The target is an NAD(P)-dependent oxidoreductase of the short-chain dehydrogenase/reductase (SDR) family, from Pseudomonadota, and the sequence may cover only part of the protein.

Target: MPNKIILVTGSSSGFGRLTAEALGRAGHTVYAAMRDVAGRNAQNAAELSAIESTDIRPIELDVQSEPSTKAAVEKIIAESGQADVVVHDAGHMMFGPAEAFTPE

Starting nanobody (VHH): QVQLQESGGGLVQPGGSLRLSCAASGLTFRNAAMSWYRQAPGKERELVATTYGKFGTTQYADSVKGRFTISRDNAKNTVSLQMNSLKPEDTAVYYCNLLSRRGDDTTHYWGQGTQVTVSS

The predicted pose of the binder on its target:
């Protein structure tokens, strides 16, 4: 049974939130990315992370900022060793390590 | 019945330290989010620090990063906030919060608060 390490962008509301919840309930480790996790989205982060029997981890990410994206990927790798899947809020899905998402 | 009891507040000089503690009872806390909020007079309540999820992820307000440390002991059902290098701006009532989510129900539990005063 493959447990994947999944980054879901736009997780504070809408499809991103529903996706993060569904993937967490399916048994994956989910990094629920959003802006301002310790500010305006603190409640959204807490609600996702509190879902019993899941491993959903809110993480700060501004998808329009390369430094923010790099910091988030570094944290995921430090905690989980890899990022297997990235799910974008706009409905795009990209497979592979999160480092392959950025040009370099 | 979930109950939260804060302790550890007090008066301290700038640069000093305090450790707040919150004892929780009445619920299994494996995934519950446990947080510290604070409210200064005339200001809105703000998040200070939170620890949540199975992994125990921590988040901090920018104003306290590097100075405050949240920690959680699931065996004792407690969450603590070590506050170092305290500043007058940290003066507030500090509240413990527990967020539990069972199915689609989301419930917040609040303590009564503990006063922290940082003054010369």
């Amino acid at each position: 049974m493959p447990n994947k390490i999944i980054l879901v962008t736009g997780s504070s509301s809408g499809f991103g939130r529903l996706t993060a919840e569904a993937l967490g309930r399916a048994g994956h480790t989910v990094y629920a990315a959003m802006r301002d996790v310790a500010g305006r989205n603190a409640q959204n982060a807490a609600e996702l992370s509190a879902i019993e029997s899941t491993d959903i981890r809110p993480i700060e990410l501004d998808v329009q900022s390369e430094p923010s994206t790099k910091a988030a990927v570094e944290k995921i790798i430090a905690e989980s060793g890899q990022a297997d899947v990235v799910v974008h809020d706009a409905g795009h899905m990209m497979f592979g390590p999160a480092e392959a998402f950025t040009p370099e | 019945q979930v109950q939260l009891q804060e302790s550890g507040g007090g008066l301290v000089q700038p640069g000093g330290s305090l450790r707040l503690s919150c004892a929780a009872s009445g619920l299994t806390f494996r995934n519950a989010a446990m947080s510290w909020y604070r409210q200064a007079p005339g200001k809105e309540r703000e998040l200070v620090a939170t620890t949540y999820g199975k992994f125990g992820t921590t988040q901090y307000a920018d104003s306290v990063k590097g100075r405050f440390t949240i920690s959680r002991d699931n065996a004792k059902n407690t969450v603590s906030l070590q506050m170092n290098s305290l500043k007058p701006e940290d003066t507030a009532v500090y509240y413990c919060n527990l967020l539990s989510r069972r199915g689609d129900d989301t419930t917040h539990y609040w303590g009564q608060g503990t006063q922290v005063t940082v003054s010369s």

The site centers on the target's helix from A42 to A50, the following loop and the strand from R57 to I59, with charged residues on neighboring helices. Numbering runs sequentially along each chain, not by an antibody scheme. All structures and binding outcomes here are computational estimates, and none has been measured. Each mutation is made in the nanobody, on the running best.

## Step 1: position 52

Predicted binding after Y to T at position 52 is worse than that of the running best, the starting design. In CDR2, Y52 lies across target A45, A46, S49 and P58, while threonine reaches only A46. Binder A33, L47 and F55 also lose contacts, though the backbone of binder G103 gains a hydrogen bond to target R25. The ring likely supplies coverage that a short side chain cannot.

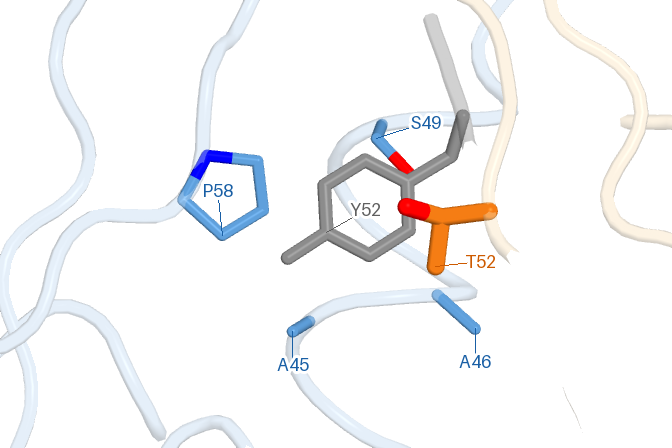
Y to T at position 52 beside A45, A46, S49 and P58, with the old side chain gray, the new one orange and target residues blue. The close-ups each come from a single predicted structure, whose polar contacts are dashed; the text counts only contacts that most of the models share.

## Step 2: position 33

Next is A to F at position 33, and the computed verdict is a greatly impaired binder. A33 in CDR1 rests against target A46, and with phenylalanine the complex cannot be placed reliably. A gap that suits a methyl group probably has no room for a ring.

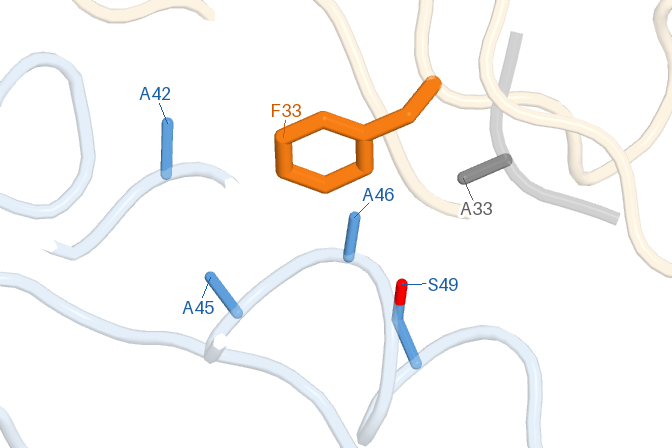
A to F at position 33, with target A42, A45, A46 and S49.

## Step 3: position 101

R to A at position 101 is predicted to leave the binder holding the target less tightly. R101 in CDR3 forms a salt bridge with target E21, hydrogen-bonds to the E47 backbone and lies along A50 and I51. The alanine variant has no dependable binding geometry. Those interactions seem to outweigh any repulsion from nearby target R17 and R25.

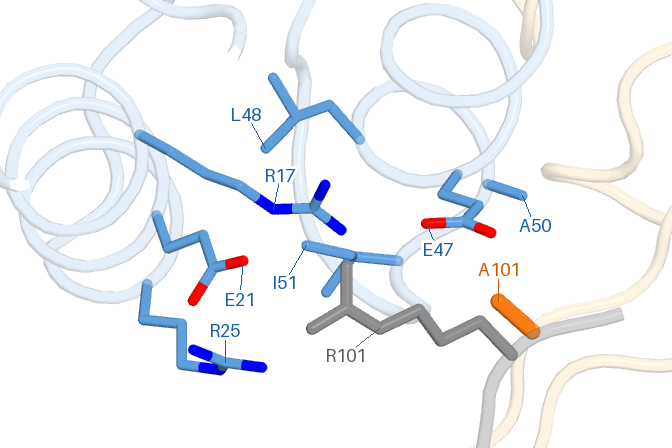
R to A at position 101, with target R17, E21, R25, E47, A50 and I51.

## Step 4: position 55

Applied to the running best, F to H at position 55 is about binding-neutral in the model. F55 in CDR2 touches target R57 and E79. Histidine keeps the R57 contact and adds a hydrogen bond there but loses E79, apparently an even trade. F55 stays.

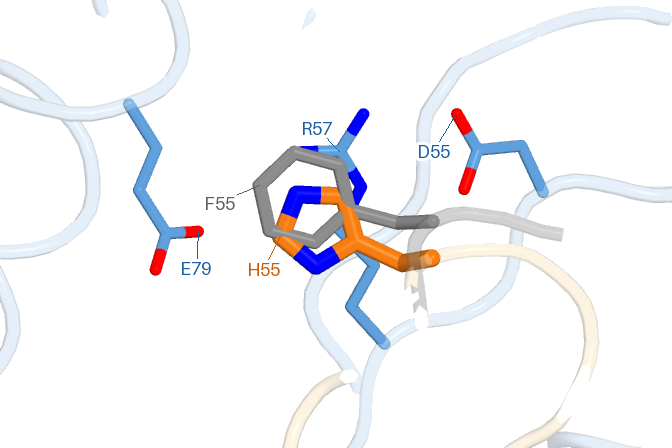
F to H at position 55, with target D55, R57 and E79.

## Step 5: position 53

Computed binding after G to A at position 53 is far worse than that of the running best. G53 in CDR2 only grazes target S49, yet alanine leaves the docking uncertain. The loop may need the tight clearance or unusual backbone angles that glycine allows.

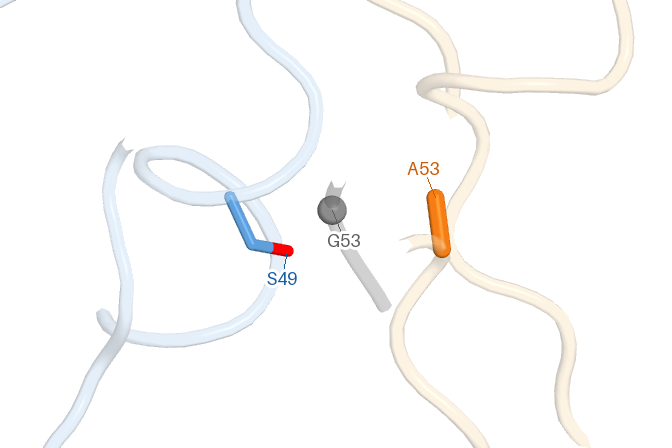
G to A at position 53, with target S49.

## Step 6: position 32

For A to M at position 32, the predicted verdict is an impaired binder. Either side chain at this CDR1 position only brushes target A50. Binder N31 loses A50, L47 loses target A38, and K54 approaches the like-charged target R57. The bulk may shift the fit, at a cost that new contacts, including a salt bridge from binder R102 to target E52, do not repay.

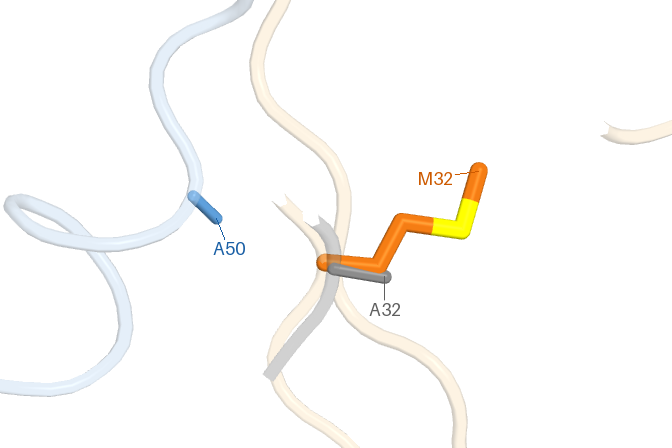
A to M at position 32, with target A50.

## Step 7: position 103

G to V at position 103 is expected to loosen the binder's hold on the target. G103 in CDR3 skims target R25, and the valine variant gains a backbone hydrogen bond to it. However, binder L47 gives up target A38 to Q59, and K54 again nears target R57. Valine may restrict the loop, but the contacts do not settle the cause.

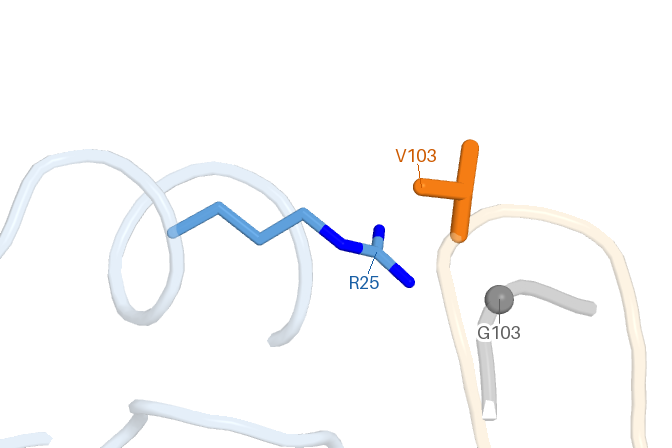
G to V at position 103, with target R25.

## Step 8: position 31

In the prediction, N to V at position 31 strongly disfavors binding. N31 in CDR1 nestles against target A50, I51 and E52 and hydrogen-bonds to the backbone of I51 and T54. With valine, no trustworthy complex emerges. A branched, nonpolar side chain probably fits poorly against this exposed backbone.

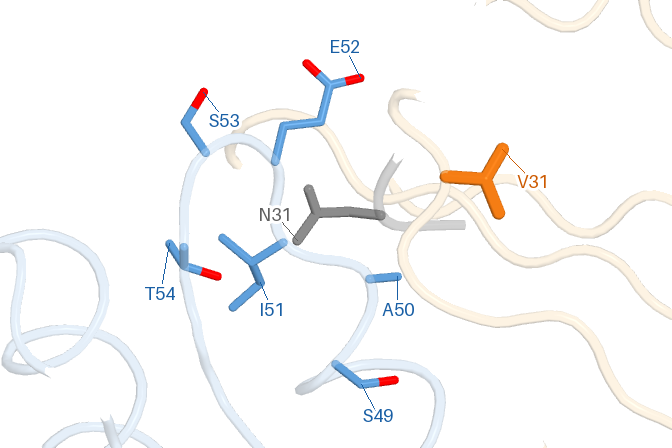
N to V at position 31, with target S49 through T54.

## Step 9: position 108

Modelled binding after H to Q at position 108 is better than that of the running best. Both residues hydrogen-bond from CDR3 to target Q43, so the contacts do not explain the gain, though a flexible amide might meet Q43 at a better angle. Q108 is carried forward.

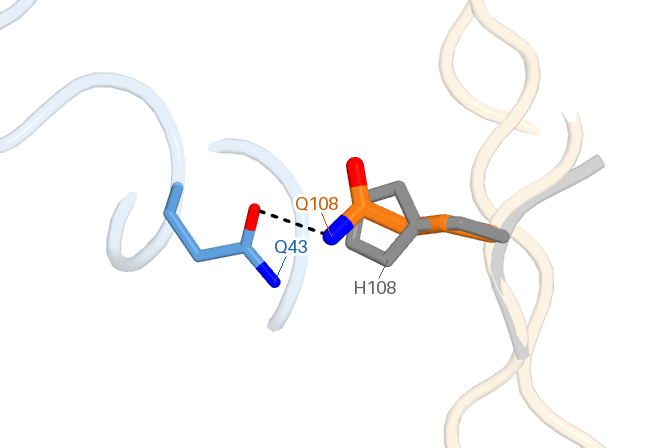
H to Q at position 108, with target Q43.

## Step 10: position 52

Y to I at position 52 gives a computed verdict of a greatly impaired binder. Tyrosine spans target A45, A46, S49 and P58, whereas the isoleucine variant finds no reliable placement. Together with threonine, this suggests that a short, branched side chain cannot replace the flat ring, even when it is hydrophobic.

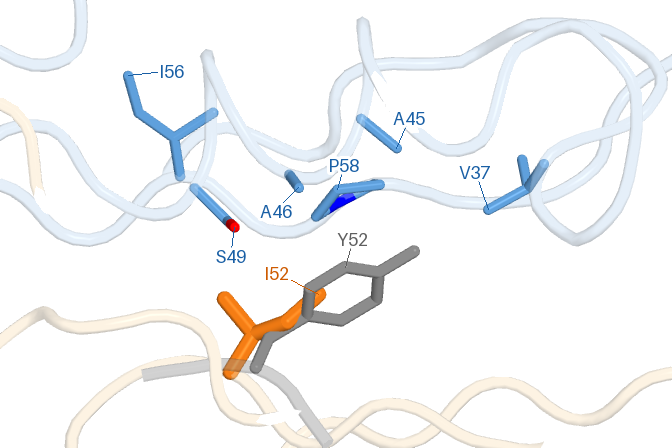
Y to I at position 52, with target V37, A45, A46, S49, I56 and P58.

## Step 11: position 58

T to E at position 58 is predicted to leave binding about as tight. T58 in CDR2 is only just within reach of target K75. Glutamate could in principle pair with that lysine, but it makes no lasting target contact. T58 stays.

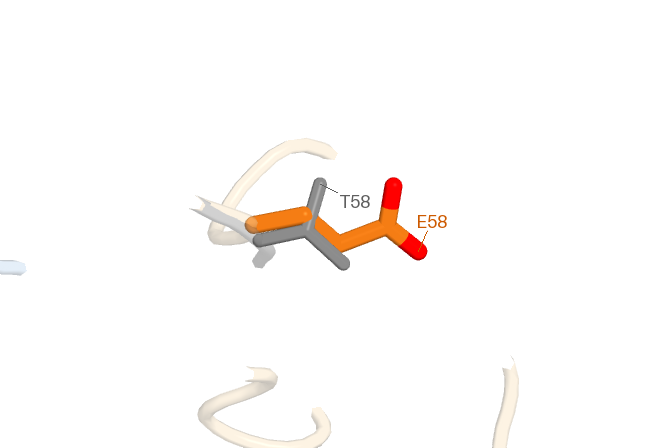
T to E at position 58, with no target residue close enough to be drawn.

## Step 12: position 104

Applied to the running best, D to T at position 104 is computed to be roughly binding-neutral. Neither residue at this CDR3 position engages the target consistently, which likely explains why removing the charge matters little. D104 stays.

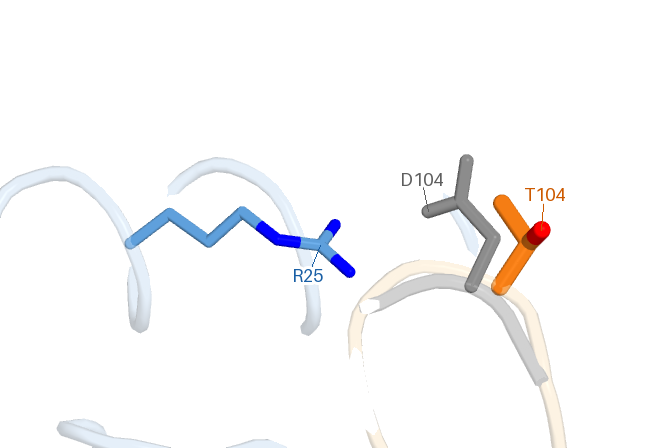
D to T at position 104, with target R25.

## Step 13: position 31

Predicted binding after N to H at position 31 is on par with that of the running best. Asparagine's hydrogen bond to the target I51 backbone gives way to histidine resting against E52, and binder F55 loses target R57. That bond therefore looks dispensable, and a flat, polar side chain may be what valine fails to supply. N31 stays.

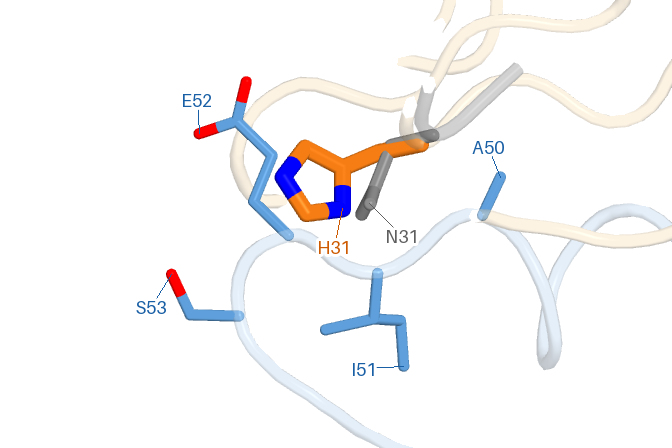
N to H at position 31, with target A50, I51, E52 and S53.

## Step 14: position 33

For A to E at position 33, the modelled verdict is a severely impaired binder. Alanine's snug contact with target A46 is replaced by no credible arrangement. Crowding would account for both this result and phenylalanine's, and burying a charge may add to the cost.

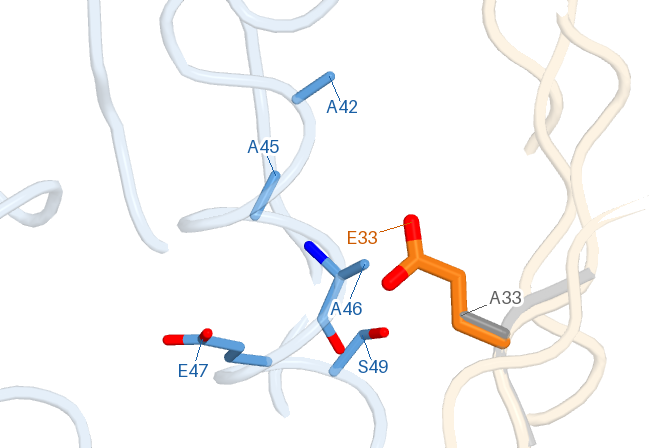
A to E at position 33, laid onto the earlier design's pose, with target A42, A45, A46, E47 and S49.

## Step 15: position 55

F to Y at position 55 is expected to leave the binder holding about as tightly. The ring trades contact with target R57 for contact with D55. Like histidine, tyrosine suggests that this position accepts different rings without much preference. F55 stays.

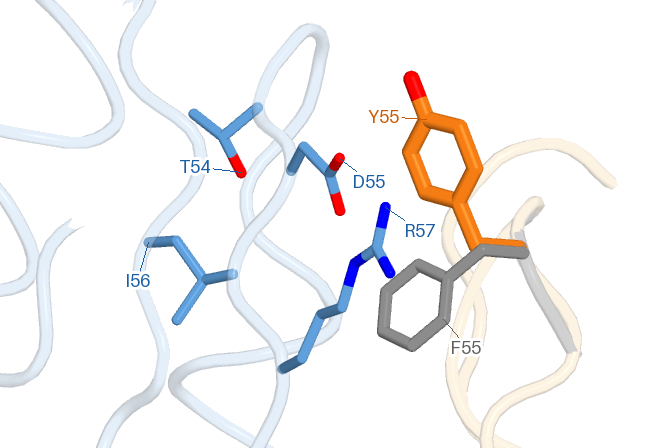
F to Y at position 55, with target T54, D55, I56 and R57.

## Step 16: position 99

Applied to the running best, L to I at position 99 favors predicted binding. Both isomers sit in CDR3 against target A46 and E47. Binder Y37 gains a hydrogen bond to target Q43, and R101 gains a backbone-to-backbone one with target E52. Binder F55 loses target R57, and Q59 loses its bond to the target P58 backbone. The different branching may seat CDR3 better on the helix. I99 is carried forward.

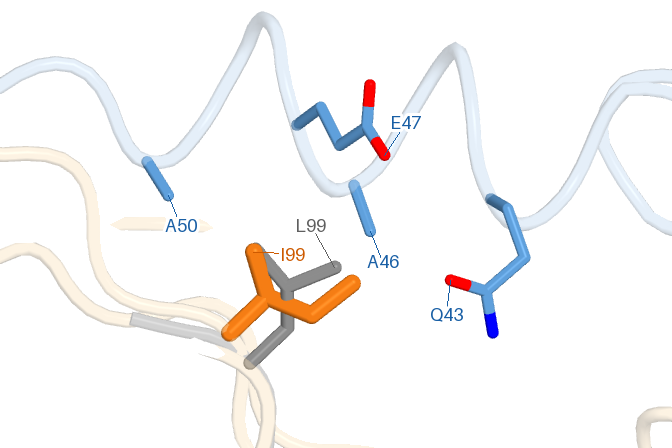
L to I at position 99, with target Q43, A46, E47 and A50.

## Step 17: position 54

Computed binding after K to A at position 54 is better than that of the running best. K54 in CDR2 has no stable target contact at this point, whereas alanine settles against target D55. In CDR1, F29 and the R30 backbone now engage target E52, and N31 meets A50. Binder F55 loses target D55, and R102 loses a salt bridge with E52. Trimming the lysine plausibly lets CDR1 and CDR2 sit closer. A54 is carried forward.

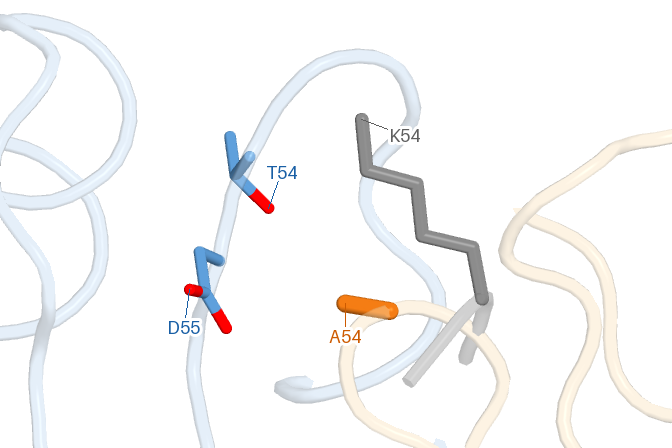
K to A at position 54, with target T54 and D55.

## Step 18: position 33

With A to I at position 33, the predicted verdict is a greatly impaired binder. Alanine fits against target A46, while isoleucine yields no well-defined complex. Aromatic, acidic and aliphatic replacements all fare badly, which points to size as the limit.

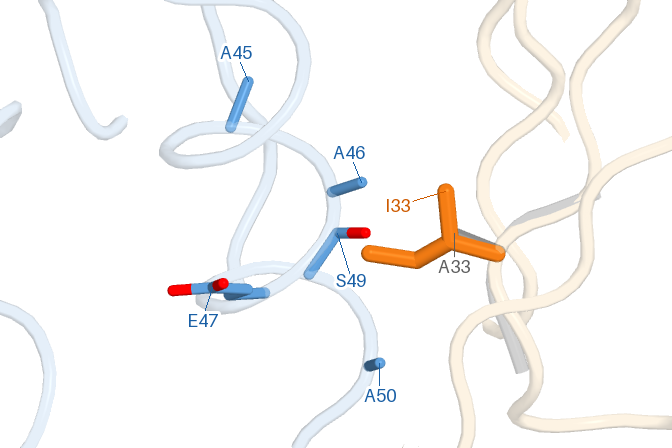
A to I at position 33, laid onto the earlier design's pose, with target A45, A46, E47, S49 and A50.

## Step 19: position 102

R to Q at position 102 is predicted to leave binding about as tight. R102 in CDR3 now has no persistent target partner, and glutamine only brushes target E52, so the charge seems to contribute little. R102 stays.

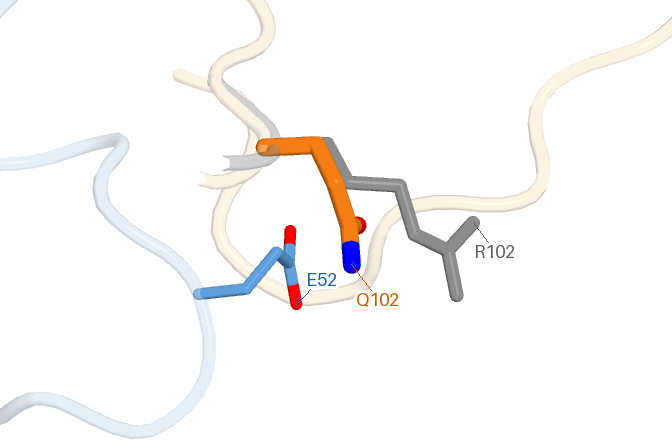
R to Q at position 102, with target E52.

## The final design

The overall best combines H to Q at position 108, L to I at position 99 and K to A at position 54. Its interface is modelled with confidence, and its predicted binding is far better than that of the start.

Final sequence: QVQLQESGGGLVQPGGSLRLSCAASGLTFRNAAMSWYRQAPGKERELVATTYGAFGTTQYADSVKGRFTISRDNAKNTVSLQMNSLKPEDTAVYYCNLISRRGDDTTQYWGQGTQVTVSS

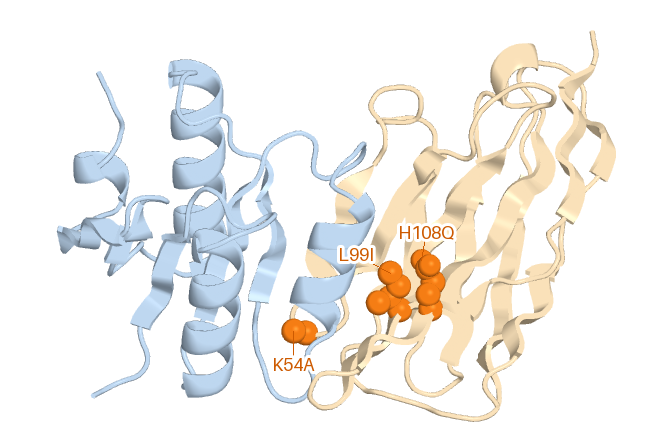
The whole final complex, with the target pale blue, the binder pale orange and side chains that differ from the start as orange spheres.

## What this target wants

The predictions favor a close fit around the target's alanine-rich helix. On the binder, that means a tiny side chain at position 33 against target A46, tyrosine at 52 spanning helix and strand, and arginine at 101 reaching target E21. They also favor glycine at 53, alanine at 54, isoleucine at 99 on target A46 and E47, and glutamine at 108 facing target Q43. Position 31 takes a polar asparagine or histidine beside the target loop, and position 55 accepts each ring tried. The mutations at the peripheral positions 58, 102 and 104 make little difference.

The predictions disfavor added bulk at 32, 33, 53 and 103, short branched residues at 31 and 52, and truncating R101. A new hydrogen bond or salt bridge does not by itself improve predicted binding, and the overall fit appears to matter more.